# Changing a nanobody's interface with an asparaginase

The target is an asparaginase from Bdellovibrionales, possibly a single domain of the enzyme. Its site comprises a helical stretch, an adjoining loop and a strand edge. The binder is a 112-residue nanobody.

Target sequence: MNERRCIKVLTTGGTFEKTYLEREGELKNQGSRIQRYILPKLRLPCVDVQVIEVLAIDSLLMDDSHRKLVSEAIAKESADGWPLLVVHGTDTMDQTMVYCEREHLQFSVPVVFTGAMKPVGFEDSDAIQNFTEALYATQILQPGLYLSFHGNLFEGSAIRKNRELGTFEKVQRQ

Starting nanobody: EVQLVESGGGLVQAGGSLRLSCVASGISLGSPSQAWYRQPPGNERDWVATIFRTQESYADSVKGRFTVSRDNAKNTLYLQMNSLEPEDTATYYCWDQQYYIWGQGTLVTVSS

This is the structural model for those sequences.
Amino acid sequence: MNERRCIKVLTTGGTFEKTYLEREGELKNQGSRIQRYILPKLRLPCVDVQVIEVLAIDSLLMDDSHRKLVSEAIAKESADGWPLLVVHGTDTMDQTMVYCEREHLQFSVPVVFTGAMKPVGFEDSDAIQNFTEALYATQILQPGLYLSFHGNLFEGSAIRKNRELGTFEKVQRQ
Amino acid sequence: EVQLVESGGGLVQAGGSLRLSCVASGISLGSPSQAWYRQPPGNERDWVATIFRTQESYADSVKGRFTVSRDNAKNTLYLQMNSLEPEDTATYYCWDQQYYIWGQGTLVTVSS
């Protein structure tokens, strides 16, 4: 019961959509929203959470060089055997997951992607829900690549954002 | 009894420096993670800096000006604040992740 576990959170900065009405100071801190809005609200007496900033970019602006940095960070940070939680913007999360799956023949730890449809800091944001579900999932999953989102767990990269429902769904691949 | 006590706040002119201390009792600060937050007047609490084991991270607004450090022998977390600006005016809090405890805060006022 006294064993402490370490989980690494890799951030890309694209989880939190910009709004033109946000105060200037809040906009300047976009890459640090997990530290500001999530971690100080969580009770984690047995889990050490390390936040590692990989990128600070909107997922719509990502190209393959950015997705390569995410893939390389996953490889680097998984080396010590601790599970990974990847916080990523929802618009091109599937593209990054496909890229990472292509680059990694096997994942040595659970790697769980998540994000938010509404930025953390808004009262009705889904960010805290998705973060806590994904954090728990990293503790119980076998090594592999996953998406945890809105109470659903997807294994692998065969996923798609359903913009009408505002969530993710499984994609049939040929 | 477990507590964190901040000190070292005060009034300082813009461009000046202050060093904040956070002394822990009833717990050890050696590991895992401690952080500094600040609450500007009339605003929400904002993240400043985190030390996770030996790794430091900083909010963009303070990078290059502030340094977080920990002295495990003294069970004390520090925040060295240089090149202070009026926008740094806030009550500064230390926070421990493992025990989920906050200090009572120390006020820093930066005058122009």

Numbering is sequential along each chain and follows no antibody scheme. All structures and binding outcomes here come from computation, not experiment.

At the start, the binder's framework meets the target's helical residues S32 to P40, CDR2 lies against target strand residues D48 to Q50, and CDR3 reaches the loop between them. Each variant is made from, and compared with, the best design so far, called the incumbent.

## G30S, Q55R and Y99R

The binder's Q55, in CDR2, hydrogen-bonds to target Q50, while G30 in CDR1 and Y99 in CDR3 have no persistent contacts. The variant is a better predicted binder and becomes the incumbent. R55 rests against target Q50 and I52 and forms a salt bridge with E77, whereas S30 and R99 make no lasting contact. The gain cannot be assigned to any one change.

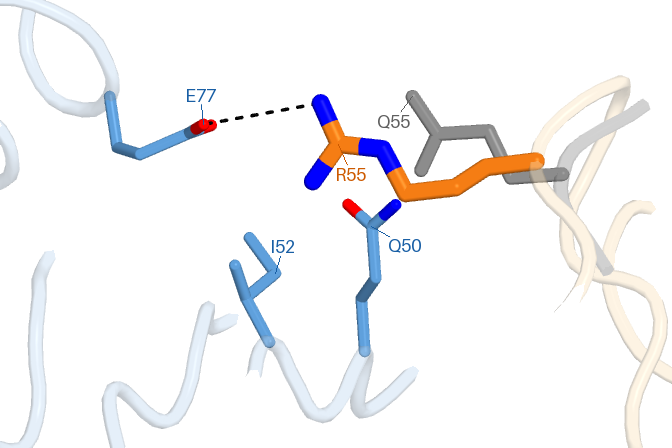
Q55R beside target Q50, I52 and E77, with the old side chain gray, the new one orange and target residues blue. These views use one predicted model apiece and draw its polar contacts as dashes; only those that persist from model to model count as bonds in the text.

## P32L, Q98E and Y100N

In CDR1, P32 touches target D48. In CDR3, Q98 lies against target R4 and P45, while Y100 hydrogen-bonds to the backbone of target P40 and covers P40, L42 and R43. Predicted binding is much weaker, and the changes are dropped. No reliable binding arrangement emerges. Losing the tyrosine ring may contribute, but its effect is not isolated.

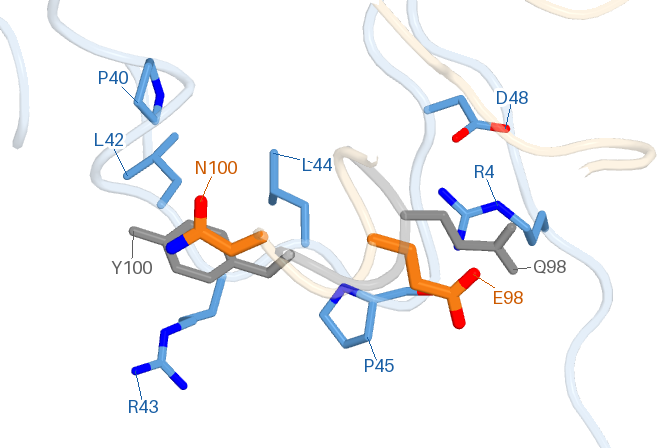
Q98E and Y100N with target R4, P40, L42, R43, L44, P45 and D48.

## R55Q

This reversal removes the arginine that contacts target Q50, I52 and E77. The change is computed to be favorable and is kept. Q55 regains its hydrogen bond to target Q50, and the binder's D60 now touches target K28. A neutral amide apparently suits this strand edge at least as well as a salt bridge does. The earlier gain thus seems to come from G30S, Y99R or both, although their contacts do not explain it.

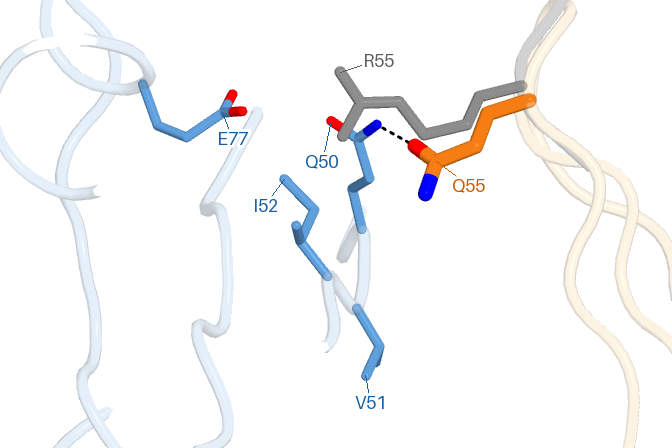
R55Q with target Q50, V51, I52 and E77.

## P32A, F52V and Q98L

P32 contacts target D48, F52 in CDR2 spans target D48, V49 and Q50, and Q98 meets target R4 and P45. The variant is a poorer predicted binder and is set aside. L98 keeps the glutamine's partners, but A32 only grazes target R4, and V52 misses V49. Smaller side chains may cover the strand less well, a loss that new polar contacts elsewhere do not offset.

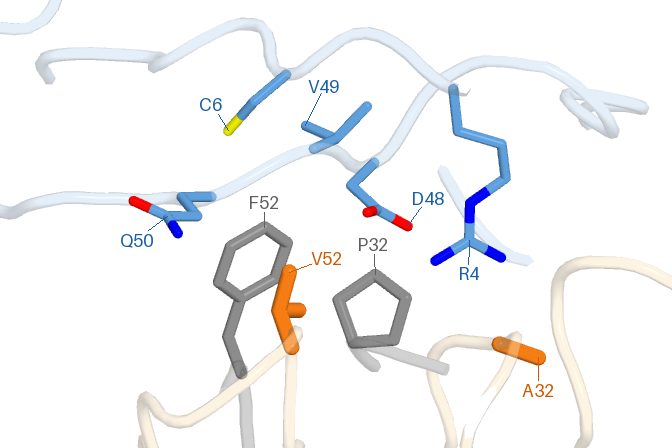
F52V and P32A with target R4, C6, D48, V49 and Q50.

## R53K and Y100K

R53 in CDR2 only brushes target C6 and D48, while Y100 lies along the target's P40–R43 segment. By the model, this variant is far less likely to bind, so the incumbent stays. K53 has no lasting partner. K100 hydrogen-bonds to the backbone of target P40 and K41 and touches L42, but no longer packs against P40 or R43. A flexible cation may be a poor substitute for a ring in this basic stretch, though R53K could share the blame.

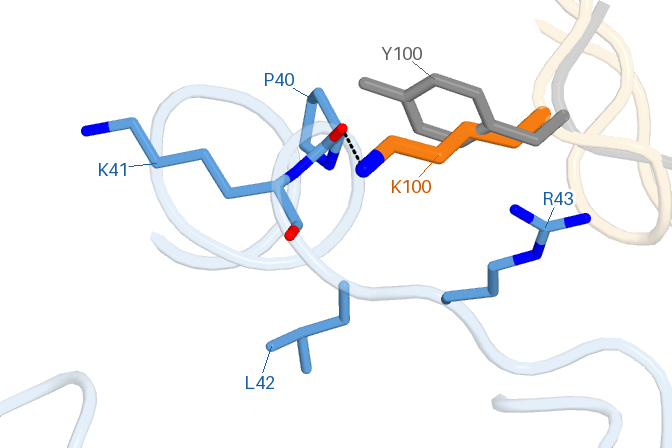
Y100K with target P40, K41, L42 and R43.

## S33V

S33, in CDR1, has no regular contact with the target. The predicted effect is strongly negative, and serine stays. V33 presses against target D48 and the binder shifts, losing the packing of its Y37 on target Q35, W47 on target R36 and D60 on target K28. The branched, nonpolar side chain seems to gain a local contact at the expense of the wider fit.

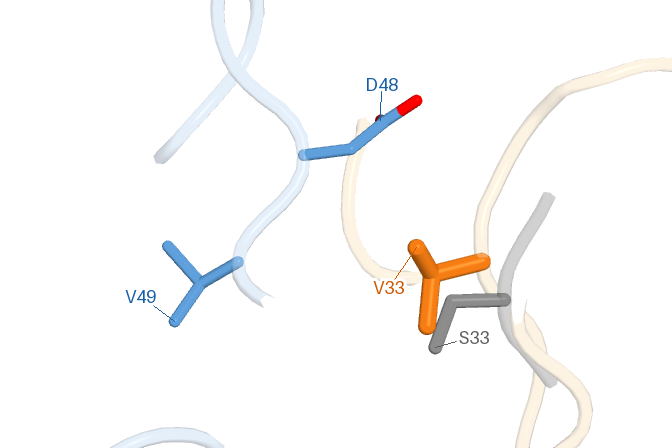
S33V with target D48 and V49.

## E56K and Q98R

E56, in CDR2, makes no persistent contact, and Q98 rests on target R4 and P45. Predicted binding is stronger, and both changes enter the incumbent. R98 forms a salt bridge with target D48 and lies against R4 despite their like charges. The binder's Q55 now also packs against target Q50, and Q97 hydrogen-bonds to the backbone of target V49. The salt bridge is a plausible cause, but K56, though it has no steady partner, could also contribute.

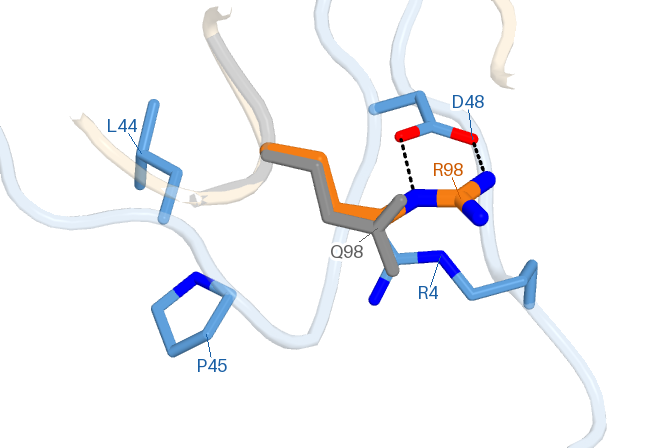
Q98R with target R4, L44, P45 and D48.

## Y100I

Y100 both hydrogen-bonds to the backbone of target P40 and covers P40, L42 and R43. Replacing it is computed to be unfavorable, so tyrosine remains. I100 touches only target R43. This isolated change suggests that hydrophobicity is not enough: the loop seems to suit a long, flat side chain with a polar tip.

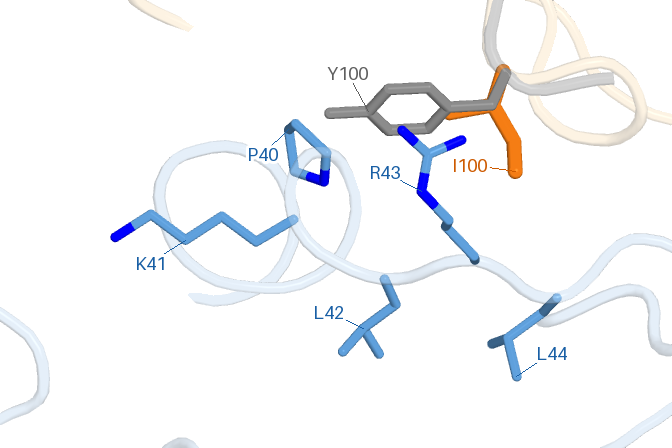
Y100I with target P40, K41, L42, R43 and L44.

## P32K

The binder's P32 sits against target D48. The variant is a much poorer predicted binder and is discarded. K32 does not pair with that aspartate and instead approaches the positive target R4. The binder's Y37 also loses its packing on target Q35, and F52 its contact with target V49. Charge repulsion and the loss of proline's rigidity may both matter.

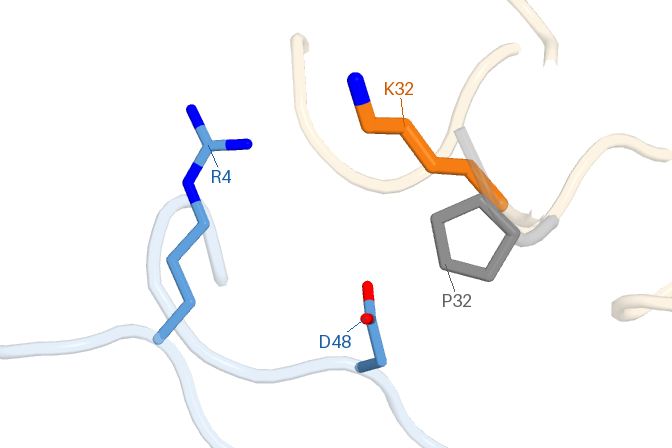
P32K with target R4 and D48.

## S31T and S33V

Neither of these CDR1 serines touches the target consistently. Predicted binding weakens, and both serines are retained. T31 finds no partner, and V33 only skims target D48 and V49. The binder's Q97 gains contact with target L44, but Q55 loses a hydrogen bond that the incumbent makes to the backbone of target V51. Valine at position 33 again appears to disturb contacts elsewhere.

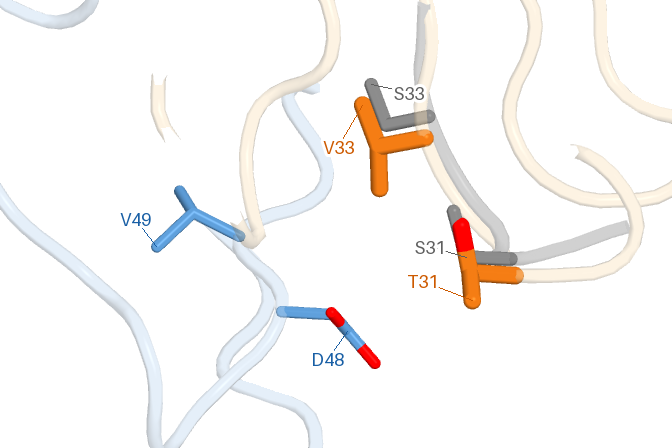
S33V and S31T with target D48 and V49.

## P32V, R98K and Y100H

P32 touches target D48, R98 pairs with it while lying against target R4, and Y100 covers the target's P40–R43 segment. The model makes this variant less likely to bind, and it is not kept. H100 hydrogen-bonds to target R43 and the backbone of P40 and L42, but V32 has no steady contact. K98 stays near target R4 without the salt bridge to D48, which the binder's R53 takes up. Lost packing by the binder's W47 and Q55 may add to the cost, which no single change can be said to cause.

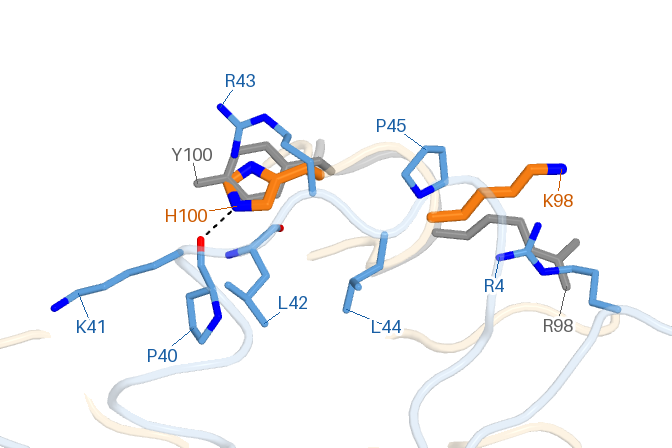
Y100H and R98K with target R4, P40, K41, L42, R43, L44 and P45.

## Q34L and Q55R

Q34 in CDR1 has no lasting contact, while Q55 hydrogen-bonds to target Q50 and the backbone of V51. Predicted binding is essentially unchanged, and the incumbent stands. L34 also has no steady partner. R55 touches target I52 and pairs with E77, but comes close to the positive K76. Repulsion and lost hydrogen bonds may cancel the value of the salt bridge.

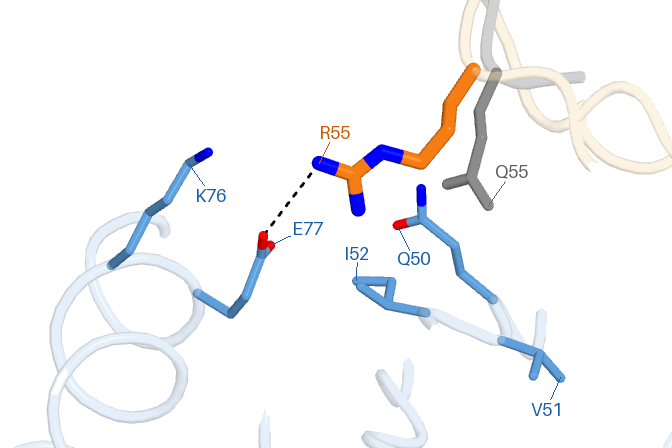
Q55R with target Q50, V51, I52, K76 and E77.

## F52L and S57Y

In CDR2, F52 covers target D48 to Q50, and S57 lightly touches target Q35. The pair is computed to be highly unfavorable and is rejected. The model cannot place the binder with confidence. Loss of the phenylalanine ring, crowding by tyrosine or both could be responsible.

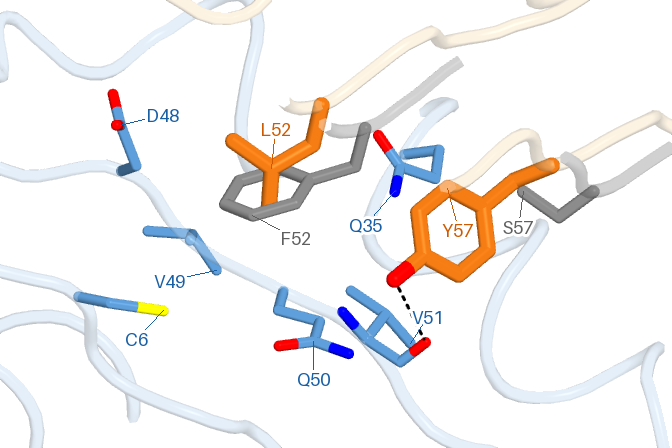
F52L and S57Y with target C6, Q35, D48, V49, Q50 and V51.

## S57T and A59G

S57 grazes target Q35, and A59, also in CDR2, has no regular partner. The predicted effect is neutral, so neither change is adopted. T57 brushes target Q35 and V51, and G59 makes no steady contact. These small changes probably lie too near the margin to matter.

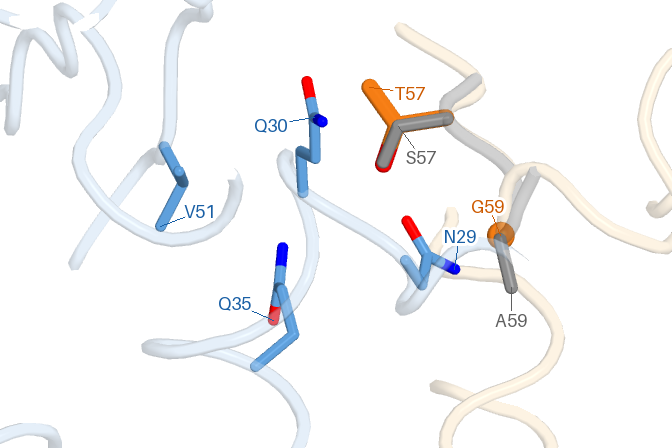
S57T and A59G with target N29, Q30, Q35 and V51.

## S57L

Here the serine that skims target Q35 gives way to a larger, nonpolar residue. The variant is about as likely to bind, by the model, and the incumbent remains. L57 settles against target V51, so leucine appears to fit, but an added contact need not bring an advantage.

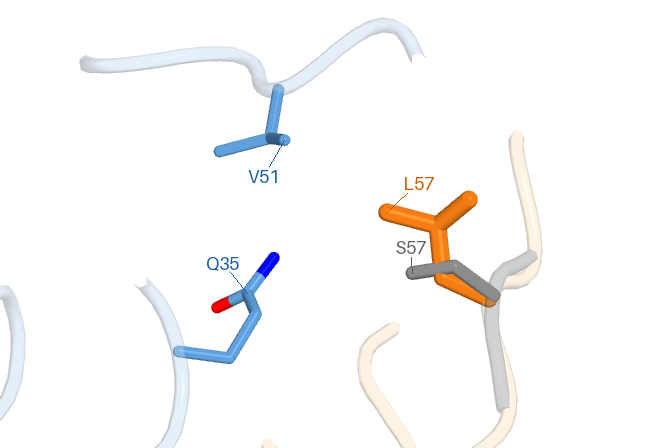
S57L with target Q35 and V51.

## The resulting design

The best design carries G30S, E56K, Q98R and Y99R. It is a far better predicted binder than the start, with a confidently modelled interface.

Final nanobody: EVQLVESGGGLVQAGGSLRLSCVASGISLSSPSQAWYRQPPGNERDWVATIFRTQKSYADSVKGRFTVSRDNAKNTLYLQMNSLEPEDTATYYCWDQRRYIWGQGTLVTVSS

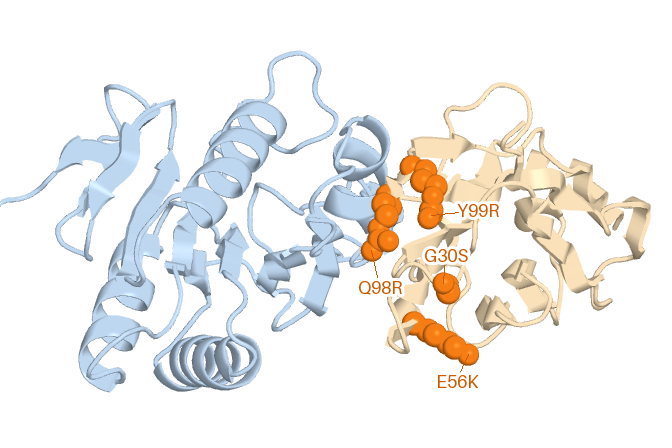
The whole final complex, with the target pale blue, the binder pale orange and side chains that differ from the start as orange spheres.

## What the target wants

The predicted interface rests on aromatic coverage of the target's helix and loop. The binder's W47 covers target S32, Q35 and R36, with D46 forming a salt bridge to R36. The binder's Y37, W95 and W102 gather around target P40. These positions were never varied, so their importance is inferred from contacts alone. At binder position 100, the predictions favor tyrosine, which combines packing with a backbone hydrogen bond.

Along the target strand, they favor the binder's P32 against D48, the F52 ring across D48 to Q50, and Q55 and Q97 as hydrogen-bond partners. R98 supplies a salt bridge to target D48, although its benefit was seen only together with K56. S30 and R99 are likewise favored only as a pair, without steady contacts.

The predictions argue against lysine at binder position 32, valine at 33 and isoleucine at 100, and less directly against smaller side chains at 52. Position 57 tolerates threonine or leucine without gain. New contacts, even salt bridges, are not favored when they displace those that already seat the binder.